Substitutions in an antibody Fv against an alanyl-transfer RNA synthetase family protein

The target is an alanyl-transfer RNA synthetases family profile domain-containing protein from Paenibacillus dendrobii.

Target sequence: MQNPNIDYGGRLERVATALNGDKDIYNTAFFLNPKKKLMELSGKQYTDVLKSFRIILDHVRAATFLINDGAEPANSDAGYITRRLLRRAIRAGKKIGIQGSFVGELSEVYIDEATAYEDLIGNKKKVIEIVNKEENLFYRTLQQGEFEIQNILRIRVKLQVQMPFVFTKHMGFPWS

Starting Fv, numbered sequentially along each chain: VH: EVQLQQSGPELVKPGASVKISCKASGYIFTLYDMNWMKQSPEKSLEWIGEIDPDDGYITDNQKFKAKATLTVDKSSSTAYMQLKSLTSEDSAVYYCARGPLNYWGQGTSVTVSS VL: DIVLTQSPASLAVSLGQRATISCRASESVDEGGGADLQWYQQKPGQPPKVLIYAATKLASGVPARFSGSGSGTDFSLNIHPVEEDDIAMYFCQQQFDLRITFGGGTKLEIK

Modelled complex:
Amino acid sequence: MQNPNIDYGGRLERVATALNGDKDIYNTAFFLNPKKKLMELSGKQYTDVLKSFRIILDHVRAATFLINDGAEPANSDAGYITRRLLRRAIRAGKKIGIQGSFVGELSEVYIDEATAYEDLIGNKKKVIEIVNKEENLFYRTLQQGEFEIQNILRIRVKLQVQMPFVFTKHMGFPWS
Amino acid sequence: EVQLQQSGPELVKPGASVKISCKASGYIFTLYDMNWMKQSPEKSLEWIGEIDPDDGYITDNQKFKAKATLTVDKSSSTAYMQLKSLTSEDSAVYYCARGPLNYWGQGTSVTVSS
Amino acid sequence: DIVLTQSPASLAVSLGQRATISCRASESVDEGGGADLQWYQQKPGQPPKVLIYAATKLASGVPARFSGSGSGTDFSLNIHPVEEDDIAMYFCQQQFDLRITFGGGTKLEIK
């Protein structure tokens, strides 16, 4: 679907809130088991890290449904939105102390709970593979930046050791 | 009608700082990254960095890390870039652009002269 | 960073003829789902305007005489037929590795 059902996640959440009358949509049935899983992964309670949990819960669900509708993470079209949602969720997970990859595990909970959506259940493996691929790409990109910084620092230290006379001269010692 | 309105031209002395604004309208500000580019007089384009307006996360070009500071004000839907310790090499046109770079501001000319 | 090398730096073409601009990436910007390669037009005193995204897809409102092709590391922008309105600078751009780089630009003139 070229223009995926963006309302799929958002519309369901708004309907559930209206029917339930609950102002905190993250206490609805749509989020009970995902919320439990996220507490396991982070070691945190929902009430202690509300903002980060809400970002993760909302964005991973939305991305899962978007990917199932064909909006795979990309830098254009609907896939741009999918990519941003996943990246925000990953950053929020790191902020609250989640170690390693986690988004695929959370997507799996959403998929297993989506019993009314047979096409999503049938696409479970594909959707999780796409989510995991994107999370791995994001981590590689971050590690590339960190590696370049560490490599620059390692080279600078190496040059400092190999050229002690330059350092001694700058500190006021005689050049030898 | 996506619009990015940048602040006006700057004529500044070496060593000064300048803060360029980029006011967004016509879309939900926090849904798209904001990018900044430098275009020097020889017309080469360089990416300075991007900021996620929702959480303030910055991905930058190492070349500009010490030169540019990116911020946002969500309440006014405005992105900012501060350039510090200006030299003649910083004289350029600076653009903001919404990800994925399909909407650009009009540009802000910065001229550094004594 | 992924380096984008454009050629030629300058191109003069007669009205109605074909202009072809090349962009080569120092490493692949295409990982099986489509290339992350864009083309921009910039007229004097104006910001860049996107023409082509994902290497081959025409941006909204852009005339069909613009087309993009290529994959992996080698990409082309084609303009056919060239019109007077096409006098501009043209840039390729990538964000495959989440870091943006641009080609050096190509100036198109009418002969």

All structures and substitution effects described here are inferred from computed predictions, not measured.

Problem: What happens with heavy-chain Y57N in CDR-H2 and P100D in CDR-H3?

Solution: Predicted binding is essentially unchanged, so the starting Fv remains the parent sequence. Heavy-chain N57 only grazes target R91, where tyrosine packed, and D100 keeps proline's contact with target Y80 but not N75. The binder shifts, heavy-chain D55 trades its salt bridge from target R91 to R88, and light-chain E31 pairs with target R140, perhaps offsetting the losses.

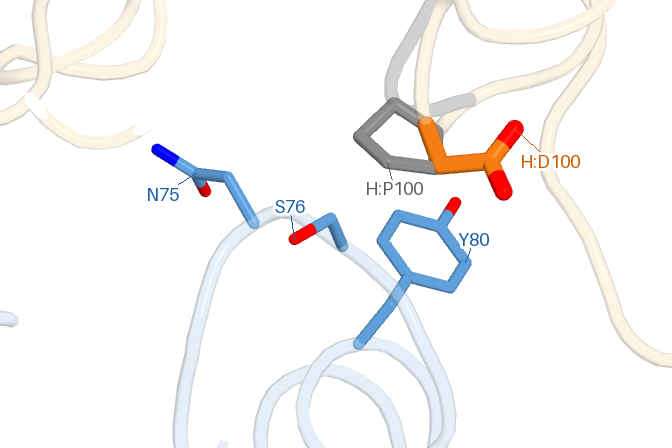
Heavy-chain P100D near target N75, S76 and Y80, with the old binder overlaid on the new pose (old side chain gray, new orange, target blue). Throughout, dashed lines are the polar contacts of just the one model drawn; the text goes by what most predictions agree on, which may be fewer bonds.

Problem: How does heavy-chain D55G fare with light-chain L98P?

Solution: The pair is computed to be highly unfavorable. In the parent sequence, heavy-chain D55 forms a salt bridge with target R91, and light-chain L98 rests against target F138 and T141. Glycine has no charge and proline may distort CDR-L3, but the mutant cannot be placed reliably, so its contacts are unknown.

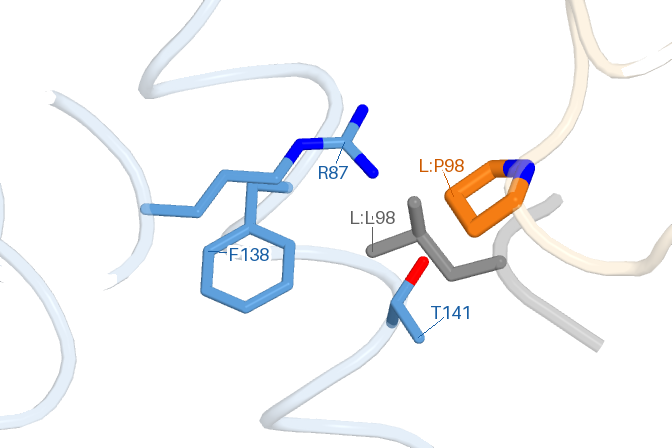
Light-chain L98P with target R87, F138 and T141.

Problem: What follows from heavy-chain Y32S and D54I plus light-chain Y53F and L98F?

Solution: Predicted binding is reduced. Heavy-chain S32 gives up the ring's packing against target Y80 and I81, while I54 meets target L12 instead of R88. Light-chain F53, lacking a hydroxyl, loses the hydrogen bond to target D77. Light-chain F98 reaches further than leucine, adding target R83, R87, E134 and L137, but apparently cannot compensate.

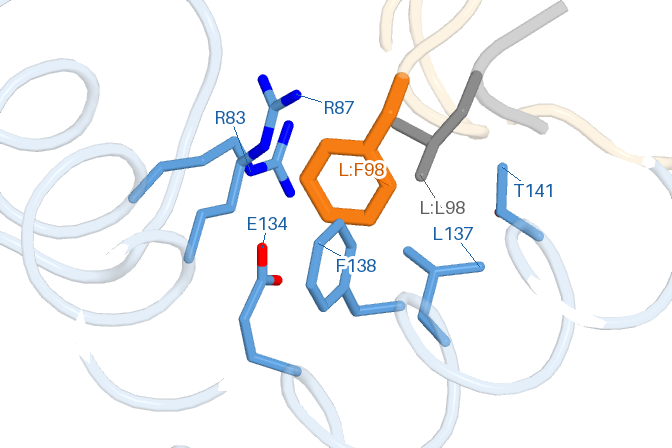
Light-chain L98F among target R83, R87, E134, L137, F138 and T141.

Problem: What is the effect of heavy-chain D33G in CDR-H1 and light-chain A55G in CDR-L2?

Solution: This mutant is predicted to stabilize the complex and becomes the parent sequence. Heavy-chain G33 keeps the backbone hydrogen bond to target Y80. Target R84 loses its contacts with heavy-chain D33 and its hydrogen bond to T30, but gains a salt bridge with heavy-chain E50, possibly a better-placed partner. Light-chain position 55 makes no lasting contact, though its contribution cannot be excluded.

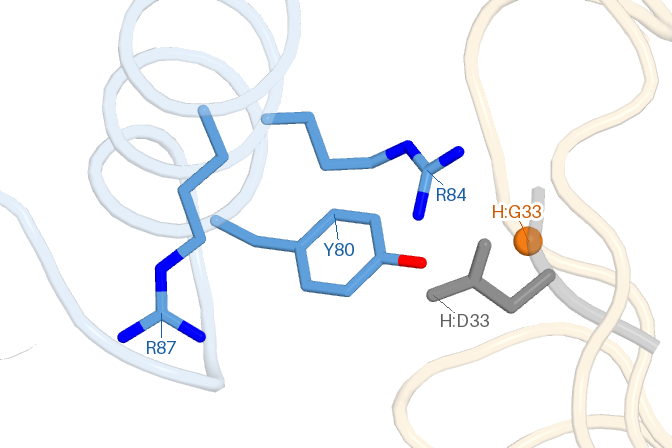
Heavy-chain D33G beside target Y80, R84 and R87.

Problem: How do heavy-chain Y32R and P100Y affect the complex?

Solution: They are predicted to destabilize it severely. Heavy-chain R32 still lies against target Y80 but loses I81, and Y100 contacts target N75, S76 and Y80. Positive charge may suit this arginine-rich surface poorly, and replacing proline may loosen CDR-H3.

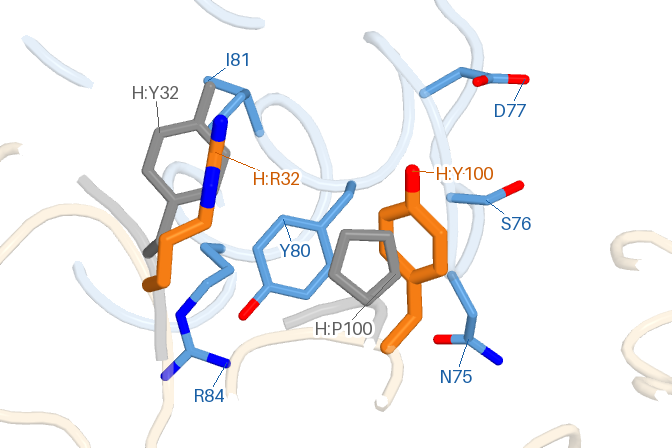
Heavy-chain P100Y and Y32R around target N75, S76, Y80 and I81.

Problem: What comes of heavy-chain I28T in CDR-H1 and light-chain K96 replacing phenylalanine (F96K) in CDR-L3?

Solution: Predicted binding is improved, and both substitutions are carried forward. Heavy-chain position 28 has no stable contact before or after, and light-chain K96 merely brushes target N75, where phenylalanine made no lasting contact. The benefit may be indirect, since light-chain E31 gains a hydrogen bond to target N75 and a salt bridge with R83.

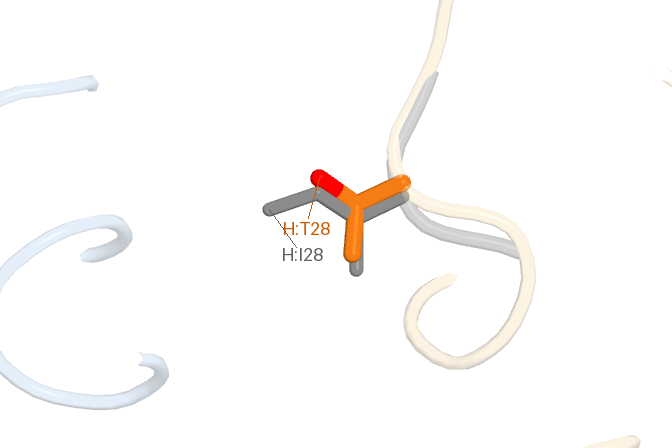
Heavy-chain I28T, with the old binder overlaid on the new pose and no target residue near enough to draw.

Problem: What do heavy-chain P53T and light-chain Q95N do?

Solution: They are computed to be roughly neutral, and the parent sequence stays. Heavy-chain T53 comes just within reach of target R84 and R88, which proline did not engage. Light-chain N95 preserves the backbone hydrogen bond to target N75, which plausibly explains why the shorter amide is tolerated.

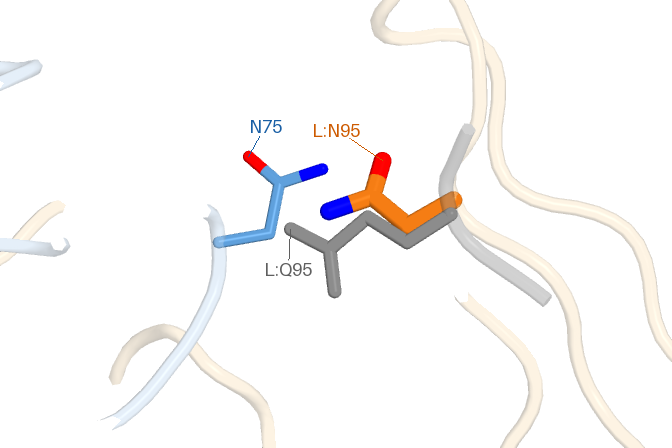
Light-chain Q95N next to target N75.

Problem: How does a mutant with heavy-chain Y57R and light-chain K96S compare?

Solution: Predicted binding is sharply reduced. Heavy-chain R57 lies against target R91 as tyrosine did, but brings like charges together, and heavy-chain D52 and D55 both lose their salt bridges to R91. Repulsion is a likely cause, although light-chain S96 and E31 also lose their contacts with target N75.

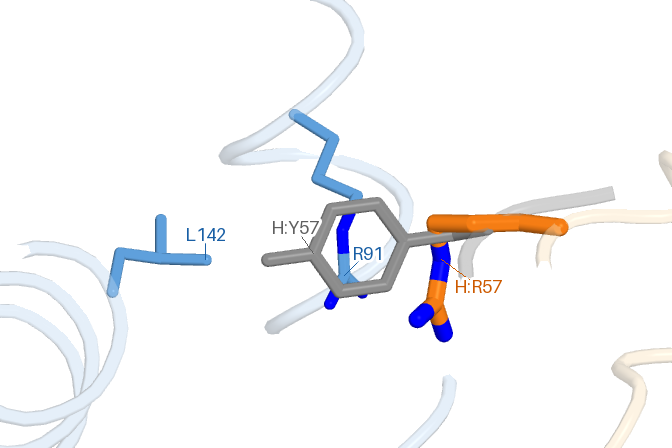
Heavy-chain Y57R with target R91 and L142.

Problem: What results from heavy-chain D55P, G99A and Y103F with light-chain D97F?

Solution: The combination is computed to be strongly unfavorable. Glancing contacts become packing for heavy-chain A99, against target Y80, and light-chain F97, against target T141 and Q144. Heavy-chain position 103 stays unengaged. However, the binder shifts, heavy-chain positions 52 and 55 lose their salt bridges to target R91, and light-chain Q95 loses its bond to target N75. These losses probably outweigh the added packing.

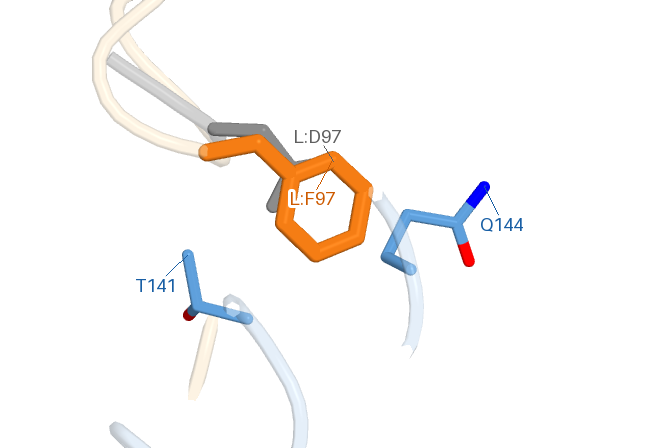
Light-chain D97F near target T141 and Q144, with the old binder overlaid on the new pose.

Problem: What if heavy-chain L31R and D55S accompany light-chain D36N and L98R?

Solution: This set is predicted to destabilize the complex greatly. No dependable pose emerges, so any explanation is tentative. The substitutions remove heavy-chain D55's charge pairing with target R91, alter light-chain D36, which hydrogen-bonds to target N75, and replace two lightly contacting leucines with positive charges near target arginines.

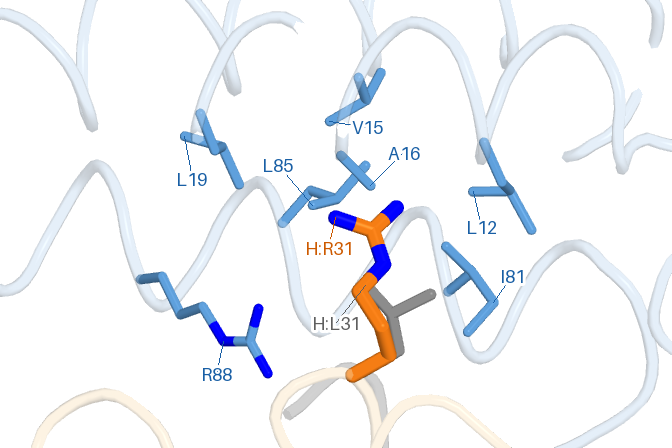
Heavy-chain L31R overlaid on the parent sequence's pose, near target L12, I81, L85 and R88.

Problem: How do heavy-chain P100L and Y103F, both in CDR-H3, fare?

Solution: They are computed to be unfavorable. Heavy-chain L100 adds target N75 and S76 to proline's contact with Y80, and position 103 remains unengaged. The binder moves, however, and light-chain E31 loses its hydrogen bond to target N75. As with tyrosine earlier, a larger residue at heavy-chain position 100 may crowd this target loop.

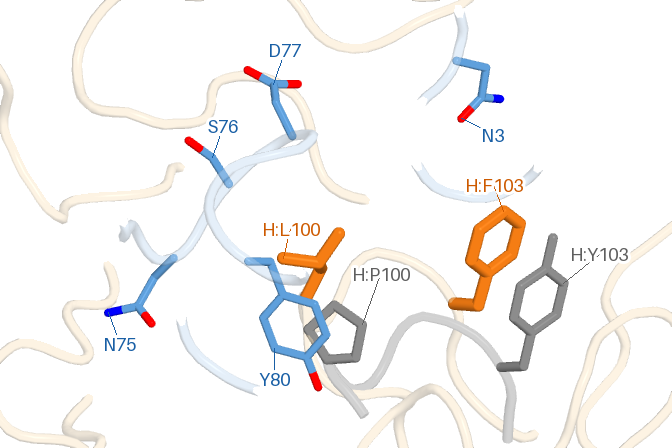
Heavy-chain P100L and Y103F with target N75, S76, D77 and Y80.

Problem: What is the outcome of heavy-chain G33W with light-chain E31D?

Solution: Predicted binding is greatly reduced. Heavy-chain W33 keeps the backbone bond to target Y80 and presses against Y80 and R84, but the pose changes and heavy-chain E50 loses its salt bridge to R84. Tryptophan may fill space that this pairing needs. The shorter light-chain D31 still pairs with target R83 but loses the hydrogen bond to N75.

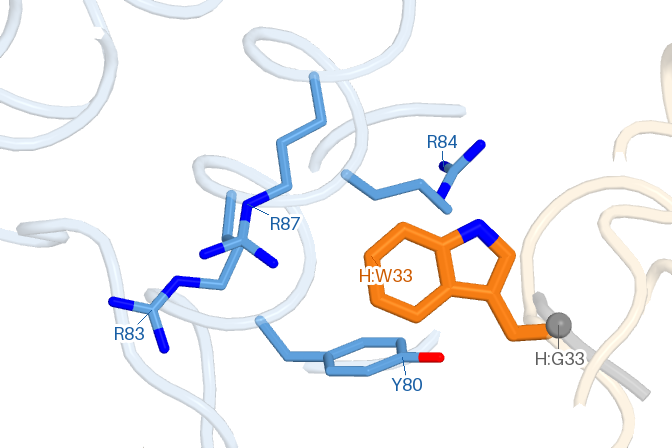
Heavy-chain G33W beside target Y80, R83, R84 and R87.

Problem: What happens when heavy-chain D54F and G56E join light-chain G32S and Q95N?

Solution: The mutant is computed to be favorable and becomes the parent sequence. Heavy-chain F54 keeps aspartate's contact with target R88 and extends to target I55 and H59, plausibly burying more nonpolar surface. Light-chain N95 adds packing against target N75, light-chain S32 newly skims target K133, and heavy-chain position 56 stays unengaged. The ring is an appealing explanation, but no substitution is tested alone.

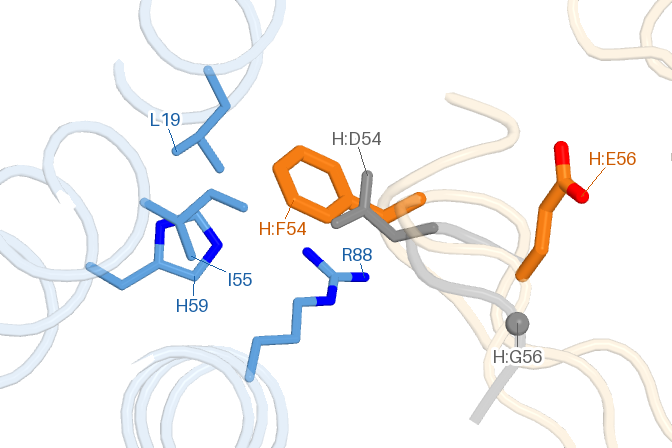
Heavy-chain D54F and G56E with target L19, I55, H59 and R88.

Problem: What effect do heavy-chain F54Y and G99K have?

Solution: Together they are predicted to destabilize the complex markedly. Heavy-chain Y54 contacts the same target residues as phenylalanine, whereas K99 leans on target Y80, which glycine scarcely reached. The binder shifts, and light-chain N95 loses its packing against target N75. Lysine's bulk and charge seem the likelier cause, though the added hydroxyl may contribute.

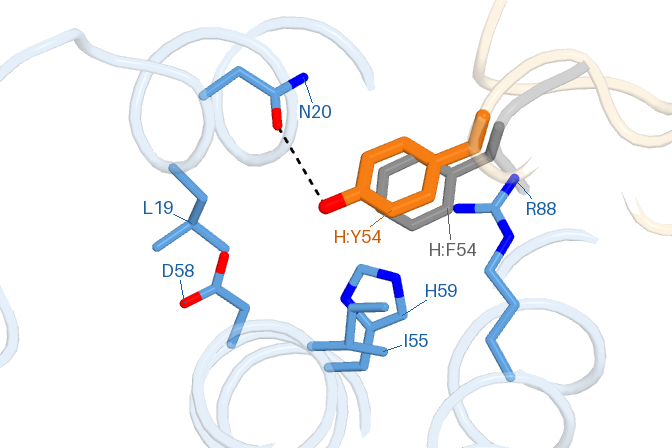
Heavy-chain F54Y near target I55, D58, H59 and R88.

The best design overall carries heavy-chain I28T, D33G, D54F and G56E with light-chain G32S, Q95N and F96K. Its interface is modelled with confidence, and predicted binding is greatly improved over the start.

Final sequence: VH: EVQLQQSGPELVKPGASVKISCKASGYTFTLYGMNWMKQSPEKSLEWIGEIDPFDEYITDNQKFKAKATLTVDKSSSTAYMQLKSLTSEDSAVYYCARGPLNYWGQGTSVTVSS VL: DIVLTQSPASLAVSLGQRATISCRASESVDESGGADLQWYQQKPGQPPKVLIYAGTKLASGVPARFSGSGSGTDFSLNIHPVEEDDIAMYFCQQNKDLRITFGGGTKLEIK

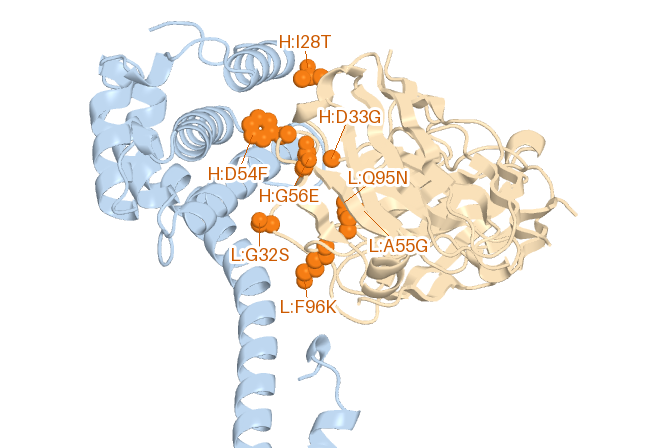
The final complex, with the target pale blue, the binder pale orange and side chains that differ from the start as orange spheres.

The predictions favor acidic residues at heavy-chain 50, 52 and 55, facing target R84, R88 and R91, with glycine at heavy-chain 33 apparently leaving room. They favor heavy-chain aromatics alongside: Y32 against target Y80 and I81, and F54 against target I55 and H59. The target's N75 to D77 loop suits polar partners, namely light-chain E31, D36, Y53, K57 and N95, while nonpolar light-chain L98 covers target F138 and T141.

Because substitutions come in groups, the cautions are inferences. The predictions argue against removing heavy-chain D55, adding positive charge near the target's arginines, placing bulky residues at heavy-chain 33, 99 or 100, and trading established hydrogen bonds or salt bridges for extra packing.